The target is a PPC domain-containing protein from Bacillota, possibly a single domain of it, and the binder is a nanobody.

Target sequence: MSIAEGFILEEVFMKYKKFGEYYVIRFDRGEELVKGLLDFSEKEGVRLGIVSGIGAADFMDVGLYSVEEKEYHSVELRGEMEITALNGNITEMEGKPYLHLHISAGNSKMQVQGGHLRALRISGTGEVFVTVIEGTVGREKDEKGTGLNVFSL

Starting nanobody: EVQLLESGGGEVQPGGSLRLSCAASGFTFSDYFMSWYRQAPGKQREWVSTISTGGYTYYAESVKGRFTISRDNAKNTLYLQMSSLRAEDTAVYYCAARRYYTGPSPGPDYWGQGTLVTVKP

Predicted structure:
């Protein structure tokens, strides 16, 4: 109703189907994969799962966390890329899904680049599986070590 | 440069209400997850509430049903409506912003300086 309310339920645009503990997910050209997976996880209530996939992208924000500096360093990669591996997990932090995704992608010269994935725009199709695991695994900050949000086990 | 400026703190009686605001500048507000954290004297800073870029809201168990987070993207402002306040809610409340809610980033990208909330006996 009022646009000043600031409360919007996001629509999930990728298409998916559930088979037992698995979701088969298709991302279409122009969709942003990381946001889509987060929205999907929130909508379907996925709090513990495994992510794997392949596809094609024309934009990625990828990076590396320096443990010594306790800093994240990223680059934006643009142009045609083949996603050779998307891997990661869905856990829970602060009451919501927490994604940890890594990517490898080949450019037009078949050189592979990758790292921690923050954002990715699909240029062809994205073919992703999410395997749901019953239970929850939280995150805890490794204050005296890496400074990362590690699995709470 | 990035700024998060909290306001609305003060003294209140138990059972009372306060509304905190956080004015943001220097970044695209609508692209960020926005959160409130708090730190009571002698305690570690703790997460209170988060609102996503899409408007999903999340609350720590200790504040569920009493606090309401909201955002106004047109005014670049985050809010926390606090009600049924208790002595244990006394803390400095911090506004925080995070662009990506994915690991490897260990915490928020930006922090405010905080606003004090005191719940008096």
């Amino acid at each position: 109703m009022s646009i000043a309310e600031g409360f919007i339920l996001e629509e999930v645009f990728m298409k998916y189907k559930k088979f037992g503990e698995y979701y088969v997910i298709r991302f279409d050209r122009g969709e942003e994969l990381v946001k889509g997976l987060l929205d999907f996880s929130e909508k379907e209530g996925v709090r513990l799962g495994i992510v794997s996939g392949i596809g094609a992208a024309d934009f990625m924000d990828v990076g590396l966390y320096s443990v010594e500096e306790k800093e994240y360093h990223s680059v934006e990669l643009r142009g045609e890329m083949e996603i050779t591996a998307l891997n990661g997990n869905i856990t829970e932090m602060e009451g919501k899904p927490y994604l940890h995704l890594h990517i490898s992608a080949g450019n037009s010269k078949m050189q592979v680049q990758g790292g921690h994935l923050r954002a990715l725009r699909i240029s062809g199709t994205g073919e992703v599986f999410v395997t749901v695991i019953e239970g929850t695994v939280g995150r805890e900050k490794d204050e005296k070590g890496t400074g990362l949000n590690v699995f709470s086990l | 440069e990035v700024q998060l400026l909290e306001s609305g703190g003060g003294e209140v009686q138990p059972g009372g209400s306060l509304r905190l605001s956080c004015a943001a500048s220097g970044f695209t507000f609508s692209d960020y997850f926005m959160s409130w954290y708090r730190q009571a004297p002698g305690k570690q800073r703790e997460w209170v509430s988060t609102i996503s870029t899409g408007g999903y809201t999340y609350y720590a168990e200790s504040v569920k049903g009493r606090f309401t987070i909201s955002r106004d993207n047109a005014k670049n402002t985050l809010y926390l409506q606090m009600s049924s306040l208790r002595a244990e809610d006394t803390a400095v409340y911090y506004c925080a912003a995070r662009r990506y809610y994915t690991g490897p980033s260990p915490g928020p990208d930006y922090w405010g300086q905080g606003t004090l909330v005191t719940v008096k006996p």

Numbering is sequential along each chain, with no antibody scheme. The target site includes a helix bearing K35, L38, D39 and E42, a strand-and-loop stretch from M93 to L101, and other strand residues such as Y65, Y72, H116, R118, K141 and N149. All structures and effects on binding are computed estimates, untested by experiment.

Each candidate is built on the running best, initially the starting nanobody, and its substitutions carry forward only if it takes the lead.

## Candidate 1

With F to D at position 33, G to S at position 54 and P to G at position 106, is the nanobody a weaker or stronger partner?

Much stronger, by prediction, and all three carry forward. In CDR1, F33 rests against target L38, whereas D33 forms a salt bridge with target K96. In CDR2, S54 adds a hydrogen bond to target D39. In CDR3, G106 trades proline's packing against target Y65 for a backbone bond to target N149. Polar pairing seems to suit this charged surface, though no substitution can take sole credit.

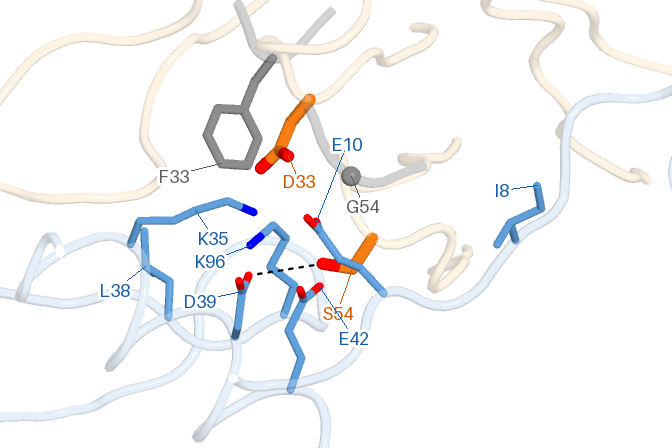
G to S at position 54 and F to D at position 33 near target D39 and K96, with old side chains gray, new ones orange and target residues blue. Dashes in these pictures mark polar contacts in a single prediction; the description keeps to bonds found in a majority of the models.

## Candidate 2

Do Y to D at position 58 and S to I at position 105 leave the target bound more firmly?

No, far less firmly in the prediction. Binder Y58 hydrogen-bonds to target E42 and lies against target G95 to P97, while binder S105 touches target Y65 and L148. The variant cannot be placed reliably, so repulsion between aspartate and target E42 is only a guess.

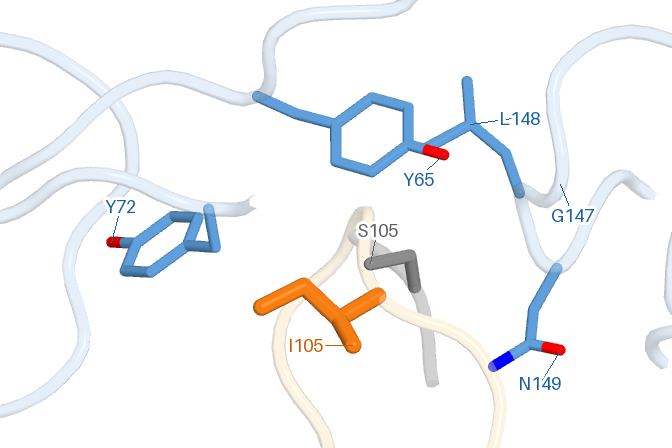
S to I at position 105, with target Y65 and L148.

## Candidate 3

Do Y to L at position 58 and S to T at position 105 raise, lower or preserve binding?

They lower predicted binding sharply. Leucine cannot supply tyrosine's hydrogen bond to target E42, and threonine adds a branch near target Y65. Without a dependable model of the complex, the cause stays open.

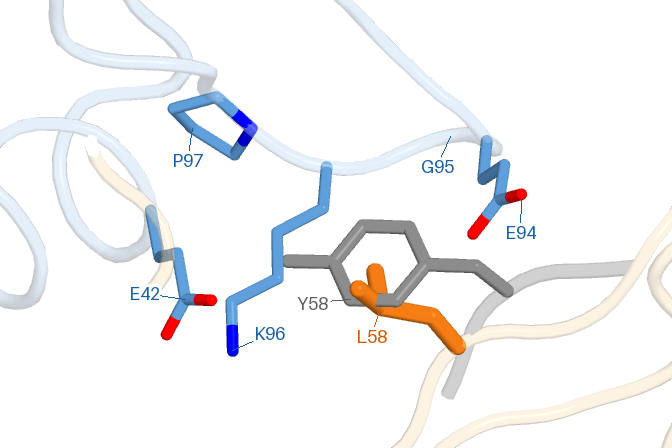
Y to L at position 58, with target E42 and K96.

## Candidate 4

Do D to S at position 33, Y to S at position 58 and Y to E at position 101 make a weaker or stronger partner?

Much weaker, as modeled. S33 loses the salt bridge to target K96, and S58 bonds to the backbone of target E94 instead of reaching E42. Binder Y101 engages target M93, E94, K96 and L99, but glutamate only touches target L38. Any of these losses could matter.

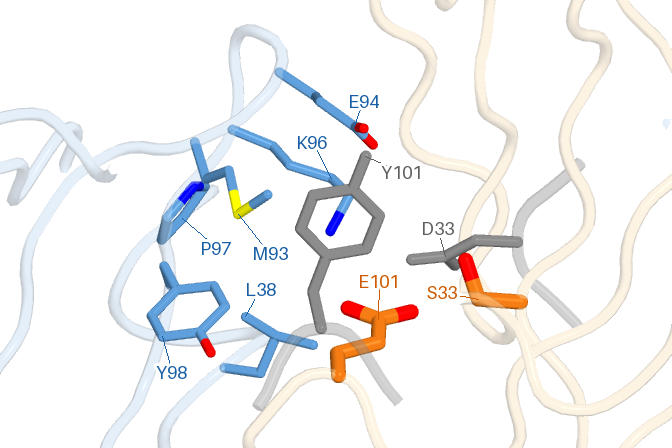
Y to E at position 101 and D to S at position 33, near target L38 and K96.

## Candidate 5

Is the target held more firmly after S to R at position 54, Y to R at position 101 and P to L at position 104?

No, a looser hold is predicted. R54 turns a hydrogen bond with target D39 into a salt bridge, and L104 moves its packing from target Y65, Y72 and H116 toward Y98 and H100. R101 keeps none of tyrosine's contacts, which may outweigh any gain.

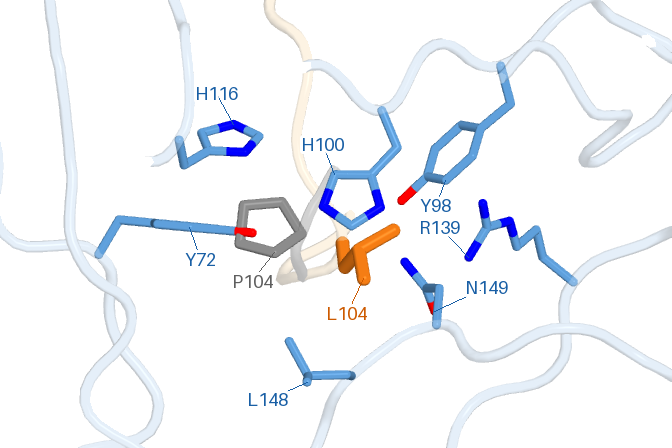
P to L at position 104, among target Y72, Y98 and H100.

## Candidate 6

Does binding rise, fall or hold with Y to W at position 58 and G to Q at position 103?

Computed binding falls steeply. W58 keeps the packing but exchanges the hydrogen bond to target E42 for one to the backbone of target G95. Q103 adds contacts with target Y98, H100 and N149, yet binder S105 and G106 each lose a contact, and binder D33 comes near the like charge of target E42. New contacts need not mean a better fit.

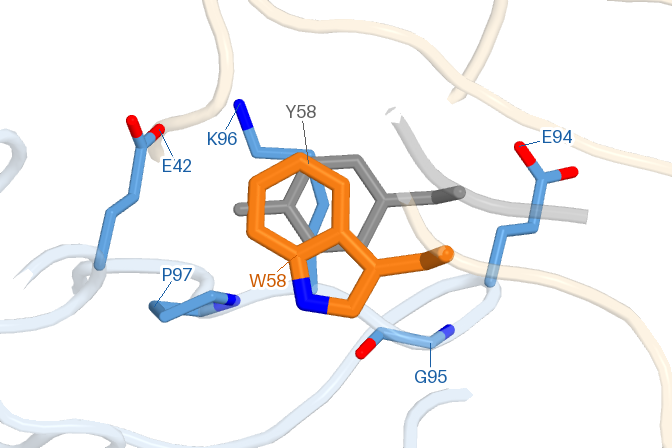
Y to W at position 58, beside target E42 and G95.

## Candidate 7

Is the variant with T to G at position 102 and G to D at position 107 a weaker or stronger partner?

Stronger, the prediction says, and it becomes the running best. G102 gives up threonine's packing against target L99 for a backbone hydrogen bond to target Y98. Position 107, previously without a lasting contact, gains a salt bridge to target K141. Charge pairing, backbone freedom or both may explain the gain.

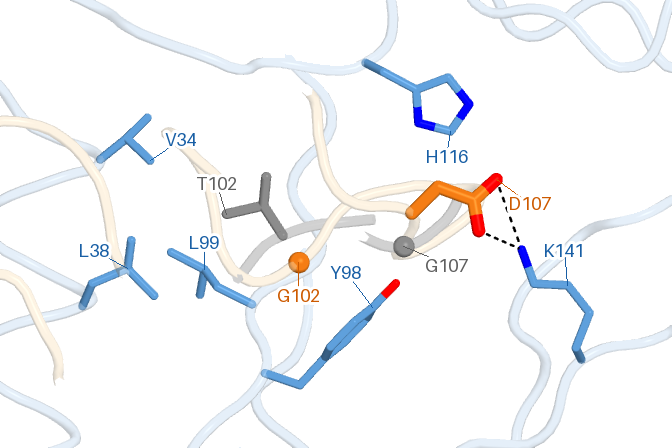
T to G at position 102 and G to D at position 107, with target Y98, L99 and K141.

## Candidate 8

Would Y to D at position 101 and G to Y at position 103 give a firmer hold than the running best?

No, the modeled hold is weaker. The nanobody shifts, and D101 pairs with target R118, leaving tyrosine's place by target M93, E94 and K96. Y103 reaches target Y72 but loses glycine's backbone bond to target L99. The new contacts apparently fail to repay the old.

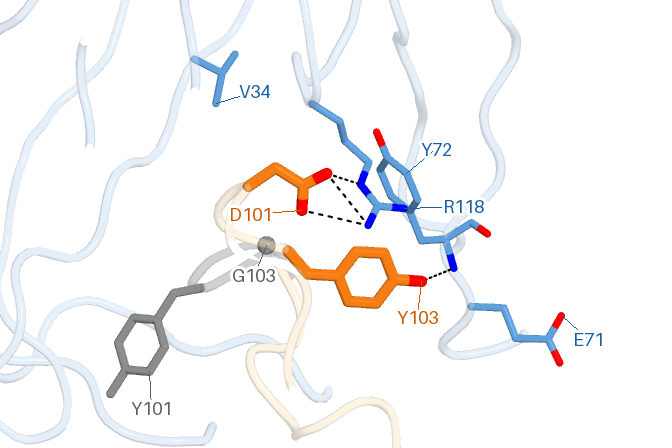
Y to D at position 101 and G to Y at position 103 near target Y72 and R118, with the old binder laid onto the new pose.

## Candidate 9

What happens to binding with Y to N at position 58, P to Y at position 104 and D to E at position 107?

It is predicted to drop greatly. N58 and E107 keep their predecessors' partners, but Y104 loses proline's contacts with target Y72, H116 and N149. The nanobody moves, and its S52 releases target E42. Proline's compact, rigid ring may help seat the loop, though its effect is not isolated.

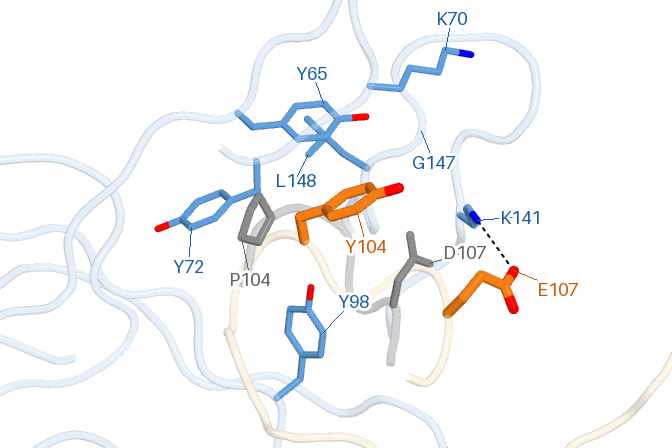
P to Y at position 104 and D to E at position 107, near target Y65, Y72 and K141.

## Candidate 10

Do G to M at position 102 and D to H at position 107 yield a weaker or stronger partner?

A weaker one is expected. M102 lies against target M93 and Y98, its backbone bond switching from target Y98 to H116. H107 still hydrogen-bonds to target K141, but a mostly neutral histidine is probably a poorer match for lysine than aspartate is.

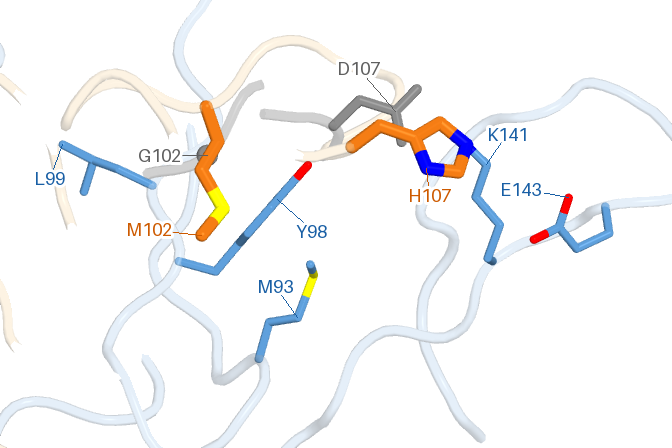
G to M at position 102 and D to H at position 107, with target M93, Y98 and K141.

## Candidate 11

Does the grip tighten with D to E at position 33, T to S at position 53 and G to P at position 106?

No, the predicted grip is far looser. E33 retains the salt bridge to target K96, but S53 loses the hydrogen bond to target K35. P106, which has no backbone NH, loses the bond to target Y98. These losses and a shifted pose plausibly account for the decline.

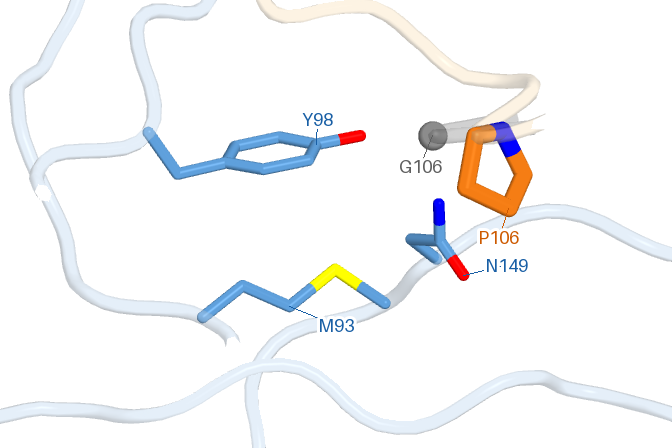
G to P at position 106, near target Y98 and N149.

## Candidate 12

Is binding raised, lowered or preserved by Y to F at position 56, G to N at position 102 and G to S at position 106?

Lowered, as computed. F56 still touches target E42 and adds K43. N102 meets target L99 and L117, while S106 bonds to target N149. Both glycines' backbone bonds to target Y98 disappear, which may be the cost.

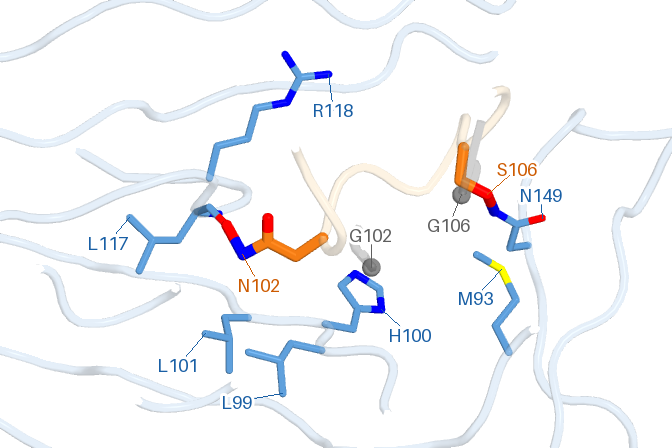
G to N at position 102 and G to S at position 106, with target L99, L117 and N149.

## Candidate 13

Is the nanobody a weaker or stronger partner with S to R at position 54, G to M at position 102 and S to L at position 105?

Weaker, in the model. R54 replaces serine's hydrogen bond with salt bridges to target E10 and D39, but approaches the positive target K35. The backbone bonds at binder positions 102 and 105 move from target Y98 and K141 to H116 and N149. Repulsion or a rearranged loop could offset the new bridges.

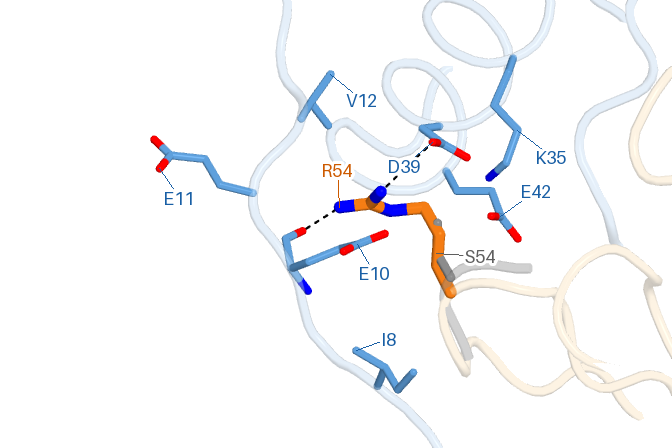
S to R at position 54, among target E10, K35 and D39.

## Candidate 14

Do Y to R at position 58, P to I at position 104 and D to E at position 109 secure the target more firmly?

No, much less firmly by prediction. The original residues supply a hydrogen bond to target E42, packing among target Y65, Y72 and H116, and a salt bridge to target R118, respectively. The variant's placement is too uncertain to say which survive.

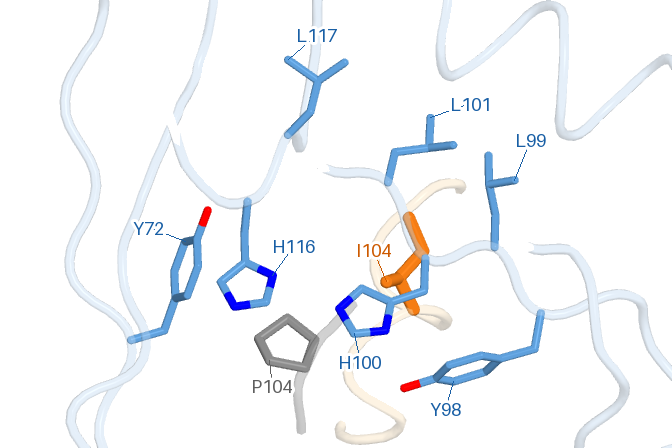
P to I at position 104 near target Y72 and H116, with the variant laid onto the earlier design's pose.

## Candidate 15

How does binding respond to T to W at position 50 and G to L at position 102?

Modeled binding falls heavily. T50 only grazes target E94 and K96, whereas W50 bonds to the first and presses against the second. L102 touches target Y98 but loses the backbone bond to it, and binder R98 nears the like charge of target K96. The added bulk may strain the fit.

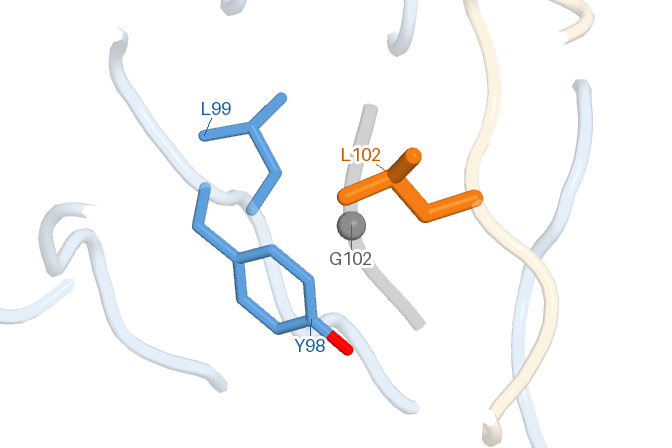
G to L at position 102, beside target Y98 and L99.

## Candidate 16

Does a weaker or stronger partner result from D to S at position 33 and D to G at position 107?

A far weaker one is predicted. The salt bridges to target K96 and K141 vanish, neither replacement finds a stable partner, and the nanobody shifts. This suggests that the aspartates, taken together, help anchor it.

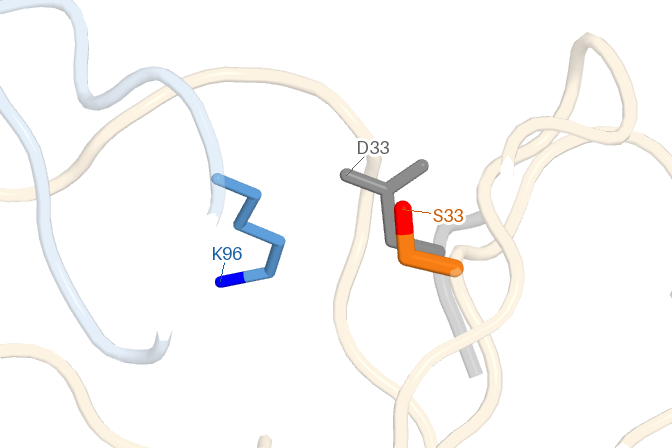
D to S at position 33, with target K96.

## Candidate 17

Is the hold firmer with Y to W at position 101, G to Y at position 102 and S to G at position 105?

No, it is computed to be less firm. W101 occupies tyrosine's patch without its hydrogen bonds to target M93, E94 and L99. Y102 trades the bond to target Y98 for packing against target V34, L99 and R118, and G105 lets go of target Y65 and K141. Aromatic bulk seems a poor exchange for these bonds.

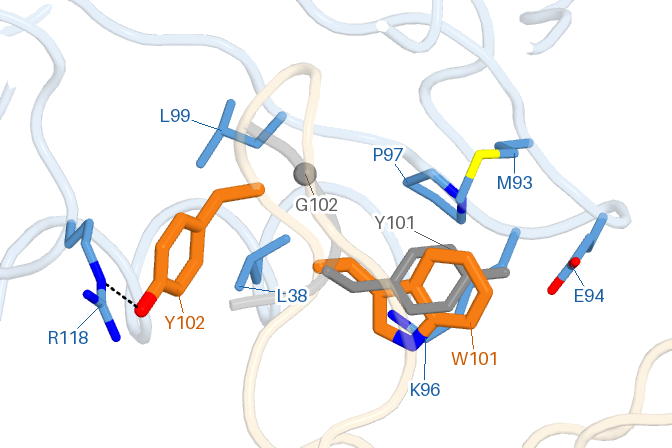
Y to W at position 101 and G to Y at position 102, near target E94, L99 and R118.

## Candidate 18

Do G to N at position 102 and S to V at position 105 increase, reduce or maintain binding?

They reduce predicted binding. N102 again contacts target L99 and L117 instead of Y98. V105 stays against target Y65 but loses the backbone bond to target K141. Even modest side chains may disturb how this loop lies.

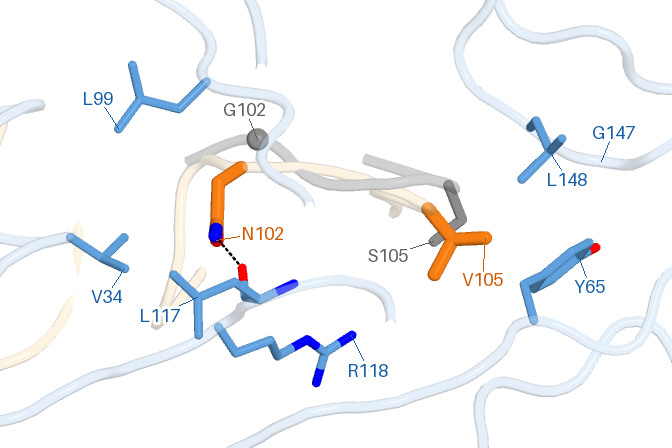
S to V at position 105 and G to N at position 102, with target Y65, L99 and L117.

## The resulting design

Candidate 7 is the overall best, with a confidently modeled interface and far stronger predicted binding than the start. It carries D33, S54 and G106 from candidate 1, plus G102 and D107.

Final sequence: EVQLLESGGGEVQPGGSLRLSCAASGFTFSDYDMSWYRQAPGKQREWVSTISTSGYTYYAESVKGRFTISRDNAKNTLYLQMSSLRAEDTAVYYCAARRYYGGPSGDPDYWGQGTLVTVKP

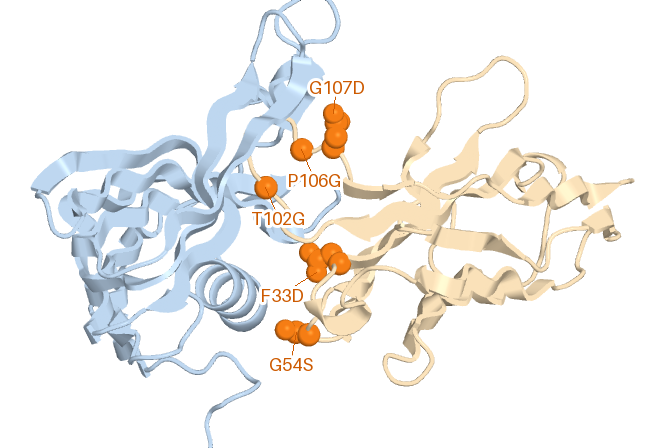
The final complex, with the target pale blue, the binder pale orange and side chains that differ from the start as orange spheres.

Because substitutions always come in groups, preferences at single positions are inferences. The predictions favor aspartates facing the target's positive charges: binder D33, D107 and D109 opposite target K96, K141 and R118. Along the helix they favor small hydroxyl side chains, with binder S52, T53 and S54 bonding to target E42, K35 and D39.

They also favor tyrosines that both pack and hydrogen-bond. Binder Y58 spans target E42 and K96, and binder Y101 covers the stretch from target M93 to L99. Every candidate replacing either fares worse. Binder Y100, never varied, adds bonds to the target backbone.

In the rest of CDR3, the predictions favor glycines at 102, 103 and 106, whose backbone bonds to target Y98, along with P104 among the target's aromatic rings and a small serine at 105. They argue against enlarging this loop's side chains, removing the acidic anchors, bringing like charges together, or gaining packing at the expense of established hydrogen bonds.